The target was a response regulator transcription factor from Actinomycetes, possibly a single domain of it.

Target sequence: MINSALAGHDDVSQWKKRLVNVSLLSSREREVFLLLGNGSANREIAKRLSLSERTVKAHLTRIMIKLEVESRLQAGLVSCVYQLDARSSIPG

Starting antibody Fv, numbered sequentially along each chain: VH: EVKLEESGGGLVQPGRSMKLSCVASGFTYNIFIANWVRQSPEKGLEWIAQILGINGETETYYSDSVKGRFTISRDDSKSSVYLQMKNLRSEDMGIYYCTWLKNRKYNWGQGTSVTVSS VL: DVVMTQTPLSLPVSLGDQASISCRSSQSLLGRYGSALLHWYLQKPGQSPKLLIHRVSNRASGVPDRFSGSGSGTDFTLKISRVEAEDLGVYFCSQTDHFPETFGGGTKLELK

Predicted complex (target, then binder):
Amino acid sequence: MINSALAGHDDVSQWKKRLVNVSLLSSREREVFLLLGNGSANREIAKRLSLSERTVKAHLTRIMIKLEVESRLQAGLVSCVYQLDARSSIPG
Amino acid sequence: EVKLEESGGGLVQPGRSMKLSCVASGFTYNIFIANWVRQSPEKGLEWIAQILGINGETETYYSDSVKGRFTISRDDSKSSVYLQMKNLRSEDMGIYYCTWLKNRKYNWGQGTSVTVSS
Amino acid sequence: DVVMTQTPLSLPVSLGDQASISCRSSQSLLGRYGSALLHWYLQKPGQSPKLLIHRVSNRASGVPDRFSGSGSGTDFTLKISRVEAEDLGVYFCSQTDHFPETFGGGTKLELK
């Protein structure tokens, strides 16, 4: 029980390290990044932001490089954690 | 630690070509953003070109002032980025820097000078 | 492209003076979830630009606390509380919020 709690802390620490890199994202990249965390596909993102799918792919490439992640899935996980962390600081 | 070293500058006649190189240590071929930025007395610091790479896929971008004349490329086996400059003009004269995003900042080389003179 | 306008172009000082450099962007540099992507560089003679401050007010490693940055929207300021000889050179602002990165025209900090 105790060891699994500590393992959970290591997983959160990995994602927290990625969260500091979110500050590198441009305004347009942040919009794409947030939609990745909602599970949106590139076509959906392109439609919502009035961009071509090619342009969305370019933003995604920059997001992945800046966040130091290897895949769209990992970028989406960072976005999901980012948005959940932001909501947890709202109550009060 | 990232170290960047530009080379290939010098004197060139208008209308001729020149190729600049940038060698990076600590460079990983799977993920990178690299740029060329030039500095001239007339225009100051000016972004010229960018290359994005992830797992062998490559995307390139150019300022309007050089589009169609300049080509940015990379060679991962040599940890290198290149700028092929064709049909050089006097307004291309300046110091050319490569930059590489690492440790949440763009790292700059020392620059290589390009003089365009007849 | 976002145009970055710096003033003044030249700033003559005596050692120990306070110095203030202004940078204005042609578009708002929004920082909805953090500071705007507005940065300051110092270029000493014969050297490449070196990062001083990133995201408006965050000093880069090794930058002394006499350097401070502030601002939001379209108006940004770099201040040096007491100018030292090592601070002389050309200061540039830049933005990375709207591709491509663009730079201010520079402010030369020099002795009177």
């Amino acid at each position: 029980m105790i060891n699994s709690a500590l393992a959970g802390h290591d997983d959160v620490s990995q994602w927290k390290k990625r969260l500091v890199n979110v500050s590198l994202l441009s305004s347009r990249e942040r919009e794409v990044f947030l939609l990745l965390g909602n599970g949106s596909a590139n076509r959906e993102i392109a439609k919502r932001l009035s961009l071509s799918e090619r342009t969305v792919k370019a933003h995604l490439t920059r997001i992945m490089i800046k966040l130091e992640v290897e895949s769209r899935l990992q970028a989406g996980l960072v976005s999901c954690v980012y948005q959940l962390d932001a909501r947890s600081s709202i109550p009060g | 630690e990232v170290k960047l070293e530009e080379s290939g500058g010098g004197l060139v006649q208008p209308g001729r070509s020149m190729k600049l190189s940038c060698v990076a240590s600590g460079f990983t071929y799977n993920i990178f953003i690299a740029n060329w930025v030039r500095q001239s007395p007339e225009k100051g610091l000016e972004w010229i070109a960018q290359i994005l790479g992830i797992n062998g896929e490559t995307e390139t971008y150019y300022s309007d002032s050089v589009k169609g004349r300049f080509t940015i490329s990379r060679d991962d086996s040599k940890s290198s980025v290149y700028l092929q400059m064709k049909n050089l003009r006097s307004e291309d004269m300046g110091i050319y820097y490569c930059t590489w995003l690492k440790n949440r900042k763009y790292n700059w080389g020392q620059g290589t000078s390009v003089t365009v003179s007849s | 492209d976002v145009v970055m306008t710096q003033t003044p172009l030249s700033l003559p000082v005596s050692l120990g003076d306070q110095a203030s450099i202004s940078c204005r962007s042609s578009q708002s540099l929004l920082g909805r979830y953090g500071s705007a992507l507005l940065h300051w560089y110092l270029q000493k003679p014969g050297q490449s630009p070196k990062l001083l401050i990133h995201r408006v007010s965050n000093r880069a490693s090794g930058v002394p606390d006499r350097f401070s940055g502030s601002g939001s929207g379209t108006d940004f300021t770099l201040k040096i509380s007491r100018v030292e000889a090592e601070d002389l050179g050309v200061y540039f602002c830049s933005q990375t919020d709207h591709f491509p990165e663009t730079f201010g025209g520079g402010t030369k900090l020099e002795l009177k």

All structures and binding outcomes here were predicted by computer, not measured.

The first mutant, light-chain p.Leu37Val with p.Phe99Gly, was predicted to bind far more weakly than the starting antibody, which remained the parent sequence. Leu37 had grazed target residues Ser23 to Ser26, and Phe99 had rested against target Arg62. Both substitutions removed hydrophobic bulk, but with no reliable model of the complex, neither could be singled out.

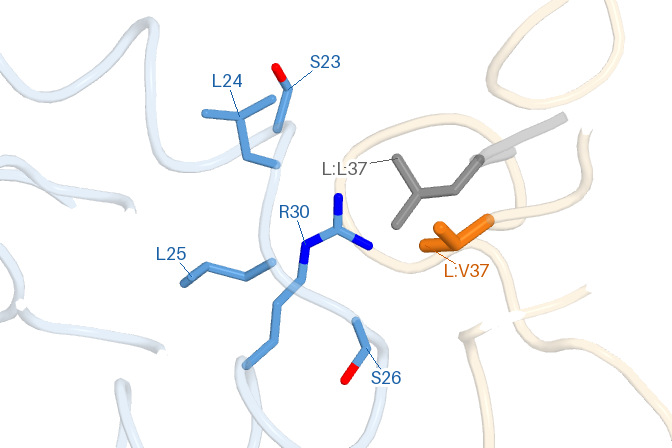
Light-chain p.Leu37Val beside target Ser23 to Ser26 and Arg30, with the old side chain gray, the new one orange and target residues blue. Each close-up shows one of several predicted models, with close polar atoms joined by dashes; only those that persist from model to model count as bonds in the text.

Heavy-chain p.Ile31Tyr with p.Ile33Pro was predicted to be strongly deleterious. Both CDR-H1 isoleucines had lain against target Ile65, and Ile33 also against target Lys66. The mutant had no dependable binding geometry. Proline restricts the backbone and may have distorted the loop.

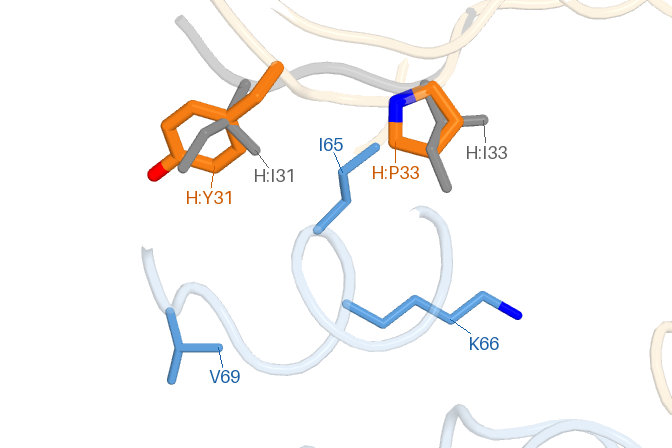
Heavy-chain p.Ile31Tyr and p.Ile33Pro, overlaid on the parent's pose, near target Ile65, Lys66 and Val69.

Heavy-chain p.Ile54Leu with p.Glu59Lys was predicted to be neutral and was not kept. Leu54 preserved the CDR-H2 contacts with target Met64 and Ile65 and added Thr61. Lys59 still touched target Thr61 but lost the glutamate's hydrogen bond to it and its salt bridge with target Lys57. Either those bonds mattered little or the extra packing offset them.

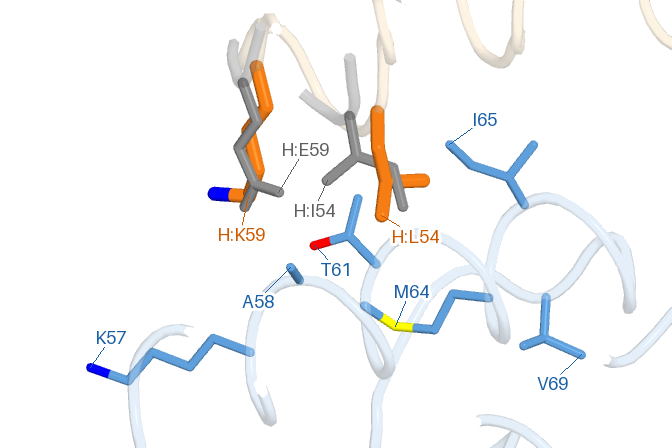
Heavy-chain p.Ile54Leu and p.Glu59Lys near target Lys57, Thr61, Met64 and Ile65.

Predicted affinity fell sharply with heavy-chain p.Leu52Tyr and p.Ile54Phe. Together, the original aliphatic side chains had covered target Thr61, Arg62, Met64 and Ile65. No convincing complex emerged, perhaps because two aromatic rings were too bulky for that helical surface.

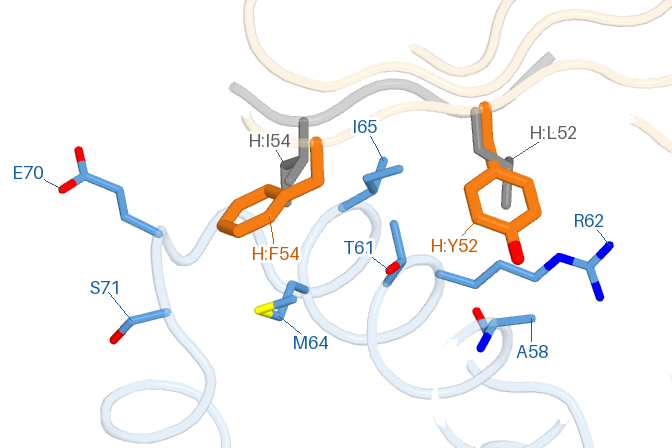
Heavy-chain p.Leu52Tyr and p.Ile54Phe near target Thr61, Arg62, Met64 and Ile65.

In CDR-H3, heavy-chain p.Lys102Tyr with p.Arg104Gly was predicted to be deleterious. Lys102 had made no persistent contact, whereas Arg104 had stretched across target Val20, Asn21 and Leu24. Glycine could not supply that long side chain's packing, a plausible cause, although the mutant's placement was uncertain.

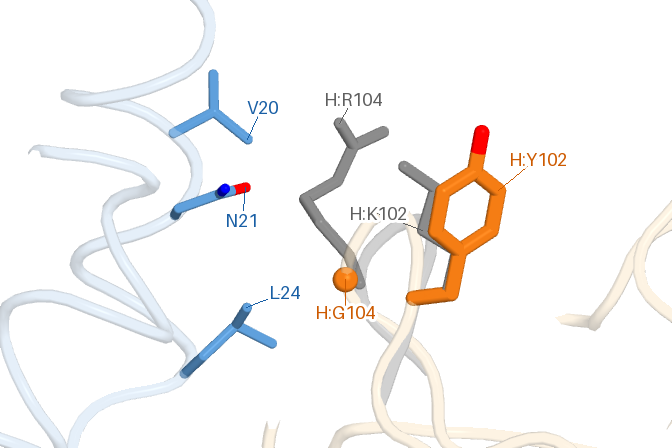
Heavy-chain p.Arg104Gly and p.Lys102Tyr, with target Val20, Asn21 and Leu24.

A mutant carrying light-chain p.Tyr33His and p.Thr96Ile was predicted to bind more weakly. The smaller His33 lost the tyrosine's contact with target Tyr82, while position 96 only brushed target Ser26 before and after. Light-chain Leu37 gained packing on target Leu25 and Ser26, but heavy-chain Arg104 lost target Asn21. The lost contacts may have outweighed the new ones.

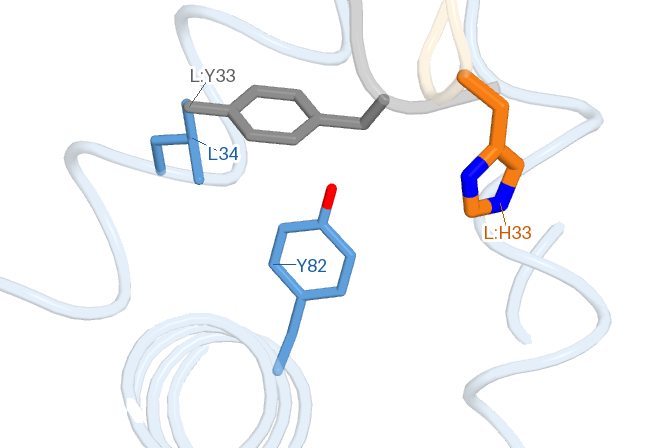
Light-chain p.Tyr33His near target Leu34 and Tyr82.

Heavy-chain p.Tyr29Thr with light-chain p.Gly31Asp was predicted to be beneficial, and this mutant became the parent sequence. Gly31 had just reached target Arg30, but neither new residue made a lasting contact. The contacts therefore did not explain the gain.

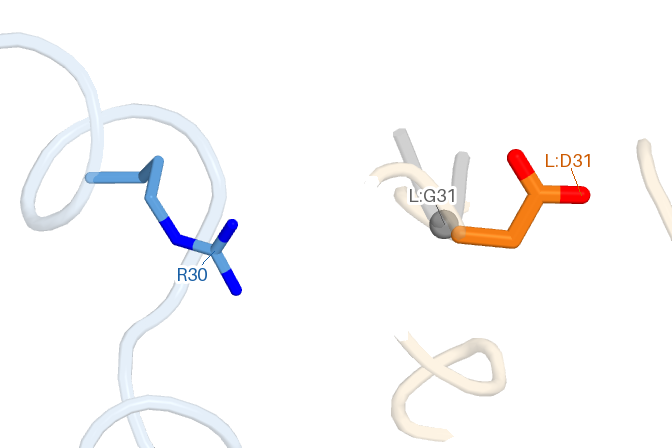
Light-chain p.Gly31Asp near target Arg30.

Predicted affinity fell when heavy-chain p.Ile33Gln and p.Leu101Gly were combined with light-chain p.Arg32Lys. Gln33 kept target Ile65 but lost Lys66, and Gly101 gave up the leucine's slight contact with that same lysine. Light-chain position 32 stayed clear of the target. New contacts elsewhere, including a hydrogen bond from heavy-chain Asn103 to target Glu68, apparently could not replace the hydrophobic cover on Lys66.

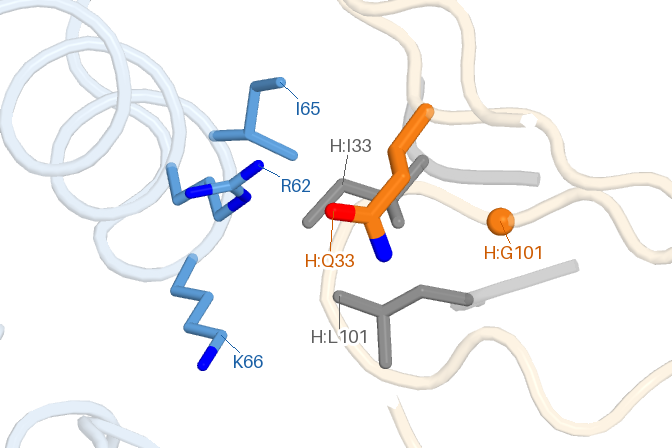
Heavy-chain p.Ile33Gln and p.Leu101Gly near target Arg62, Ile65 and Lys66.

Heavy-chain p.Ile31Arg and p.Gly53Tyr, together with light-chain p.Asp97Arg, were predicted to be highly deleterious. Ile31 had packed against target Ile65, Gly53 had skimmed it, and Asp97 had anchored CDR-L3 to target Ser27 through hydrogen bonds. The mutant could not be placed reliably. Tyr53 may have crowded the interface, or Arg97 may have been repelled by nearby target Arg30.

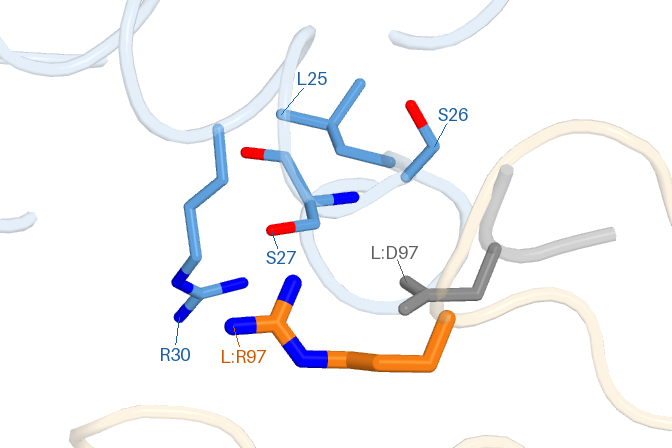
Light-chain p.Asp97Arg near target Leu25, Ser26, Ser27 and Arg30.

The mutant with heavy-chain p.Ile31Tyr and p.Leu52Gly and light-chain p.Leu30Phe was predicted to bind more weakly. Tyr31 extended its contacts from target Ile65 to Glu68 and Val69, and Phe30 from target Ser27 to Arg30. Gly52, however, lost the leucine's packing on target Thr61 and Arg62 and scarcely reached Ile65. Losing this central side chain probably cost more than the rings added.

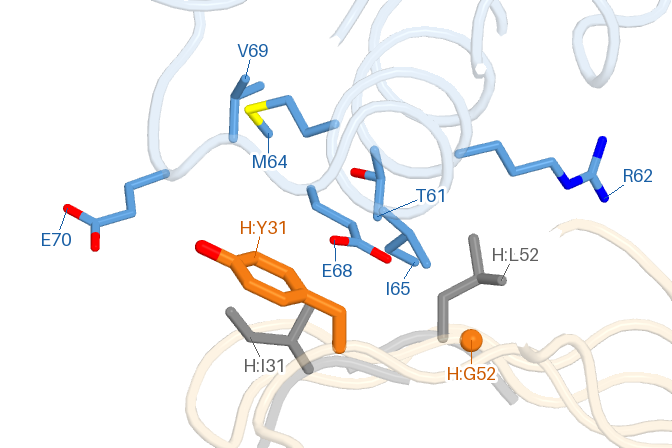
Heavy-chain p.Ile31Tyr and p.Leu52Gly near target Thr61, Arg62, Ile65, Glu68 and Val69.

Heavy-chain p.Leu52Ile with p.Gly53Ala caused a large fall in predicted affinity. Ile52 retained target Thr61 and Arg62 but lost Ile65, which Ala53, like the glycine, only grazed. Heavy-chain Ile54 gained target Thr61, while Glu59 lost it and Ile33 lost target Lys66. Even a shifted branch point and an added methyl group seemed enough to disturb the fit of CDR-H2.

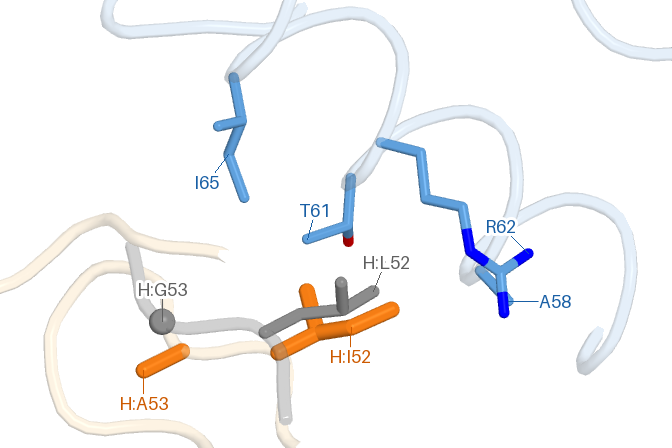
Heavy-chain p.Leu52Ile and p.Gly53Ala near target Ala58, Thr61, Arg62 and Ile65.

Predicted affinity rose with heavy-chain p.Ile31Arg and p.Ile33Leu, and both entered the parent sequence. Position 31 exchanged target Ile65 for Glu68, while Leu33 touched target Ile65 and Lys66 more lightly than isoleucine had. Arginine beside an acidic residue may have been favorable, although no salt bridge appeared. Its acceptance here suggested that heavy-chain Tyr53 or light-chain Arg97 had driven the earlier loss involving Arg31.

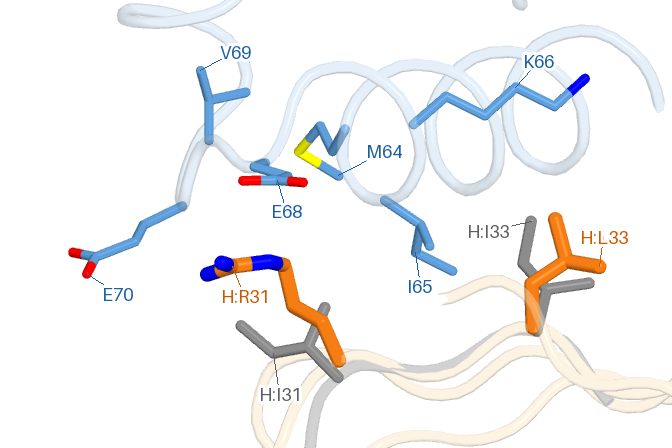
Heavy-chain p.Ile31Arg and p.Ile33Leu near target Ile65, Lys66 and Glu68.

Heavy-chain p.Ile54Leu with light-chain p.Phe99Asp left predicted affinity about the same, so the parent sequence stood. Leu54 kept target Met64 and again added Thr61. Asp99 lost the ring's packing on target Arg62 and only brushed target His59. The phenylalanine thus appeared replaceable, at least alongside Leu54.

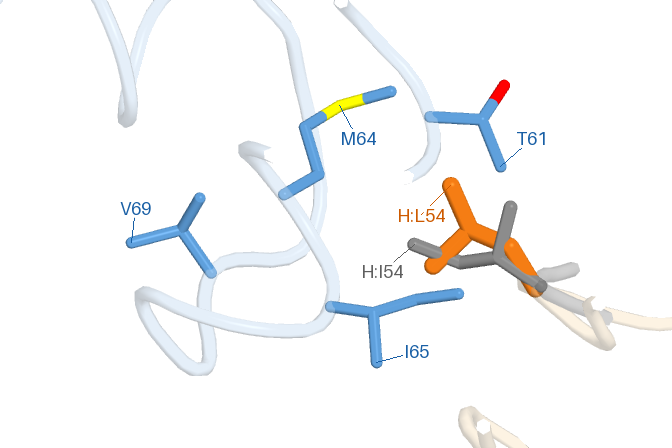
Heavy-chain p.Ile54Leu near target Thr61, Met64, Ile65 and Val69.

Light-chain p.Tyr33Lys with p.Asp97Leu was predicted to bind much more weakly. Lys33 packed against target Tyr82, which the tyrosine by then only skimmed. Leu97 kept the backbone-to-backbone hydrogen bond and packing with target Ser27, but lacked a carboxylate to make the other hydrogen bonds. Their loss was a likely cause, though the lysine could have contributed.

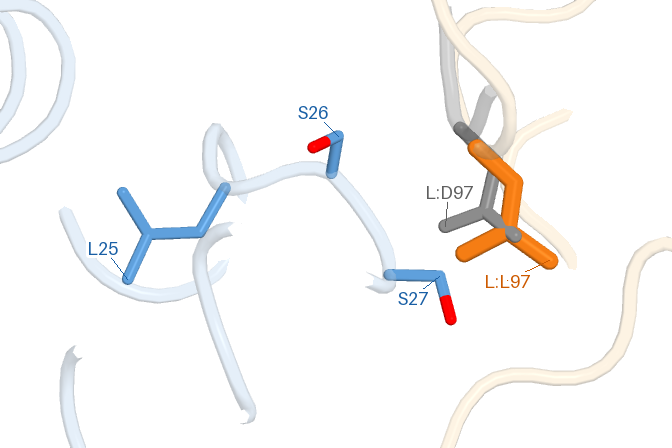
Light-chain p.Asp97Leu near target Leu25, Ser26 and Ser27.

Heavy-chain p.Asn55Gln with light-chain p.Arg55Asp was predicted to be neutral and was set aside. The longer glutamine preserved the asparagine's hydrogen bond to the backbone of target Glu70. The aspartate lost the arginine's contact with target Ser23, while light-chain Leu30 gained one with target Ser27, possibly in compensation.

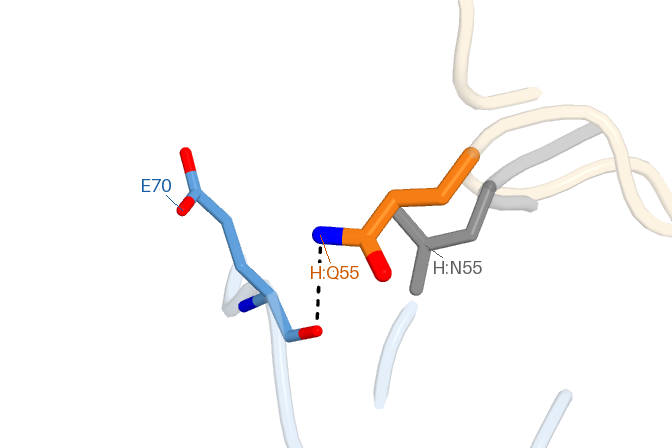
Heavy-chain p.Asn55Gln near target Glu70.

Heavy-chain p.Phe32Ile with light-chain p.Arg32Lys and p.Arg55His was predicted to bind more tightly, and all three substitutions were kept. Heavy-chain position 32 still only grazed target Ile65, and light-chain position 32 still made no stable contact. In CDR-L2, His55 retained the packing on target Ser23 and added a hydrogen bond to its backbone. That bond offered a plausible explanation, but the substitution was never tested alone.

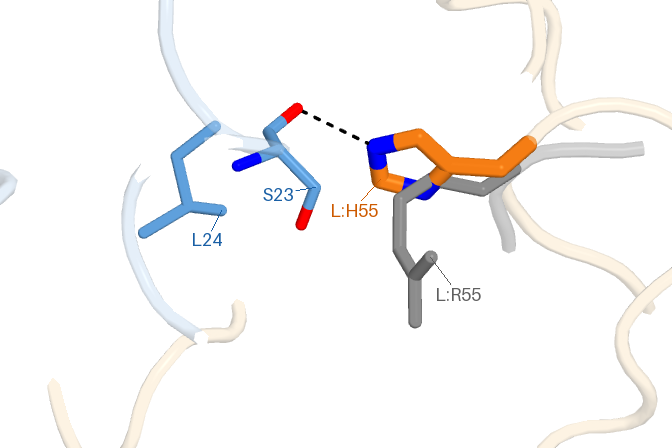
Light-chain p.Arg55His near target Ser23 and Leu24.

This mutant was the best overall, with a confidently modelled interface and a predicted affinity far above that of the starting antibody. It carried heavy-chain p.Tyr29Thr, p.Ile31Arg, p.Phe32Ile and p.Ile33Leu, and light-chain p.Gly31Asp, p.Arg32Lys and p.Arg55His.

Final sequence: VH: EVKLEESGGGLVQPGRSMKLSCVASGFTTNRILANWVRQSPEKGLEWIAQILGINGETETYYSDSVKGRFTISRDDSKSSVYLQMKNLRSEDMGIYYCTWLKNRKYNWGQGTSVTVSS VL: DVVMTQTPLSLPVSLGDQASISCRSSQSLLDKYGSALLHWYLQKPGQSPKLLIHHVSNRASGVPDRFSGSGSGTDFTLKISRVEAEDLGVYFCSQTDHFPETFGGGTKLELK

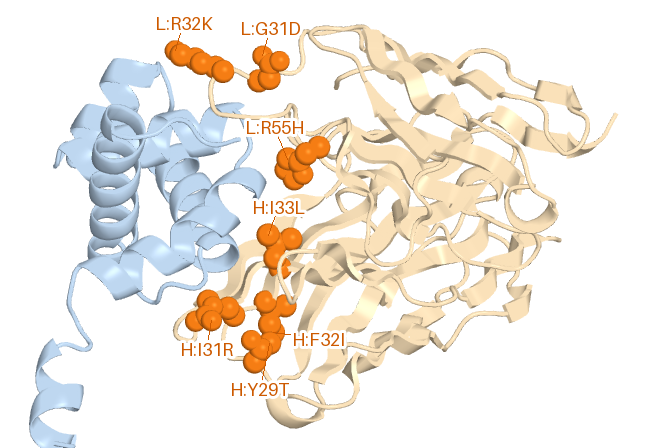
The final complex, with the target pale blue, the antibody pale orange and side chains that differ from the start shown as orange spheres.

Overall, the predictions favored aliphatic packing on the target helix from Thr61 to Lys66, supplied by heavy-chain Leu52 and by leucine or isoleucine at heavy-chain positions 33 and 54. Heavy-chain Leu101 added cover on target Lys66, and the long side chain of heavy-chain Arg104 spanned target Val20, Asn21 and Leu24.

Around this core, the predictions favored polar partners: light-chain Asp97 for target Ser27, light-chain His55 for the backbone of target Ser23, and heavy-chain Arg31 beside target Glu68. Heavy-chain Gln50 hydrogen-bonded to target Arg62, an amide at heavy-chain position 55 suited the backbone of target Glu70, and heavy-chain Glu57 formed a salt bridge with target Lys57. Light-chain Tyr33 ended against target Arg30 and Leu34.

The predictions disfavored mutants that replaced heavy-chain Leu52, Gly53 or Arg104, or light-chain Tyr33 or Asp97. They also disfavored those with proline or glutamine at heavy-chain position 33, or glycine in place of a packing side chain. Because every mutant combined substitutions, these preferences remained inferences about individual positions.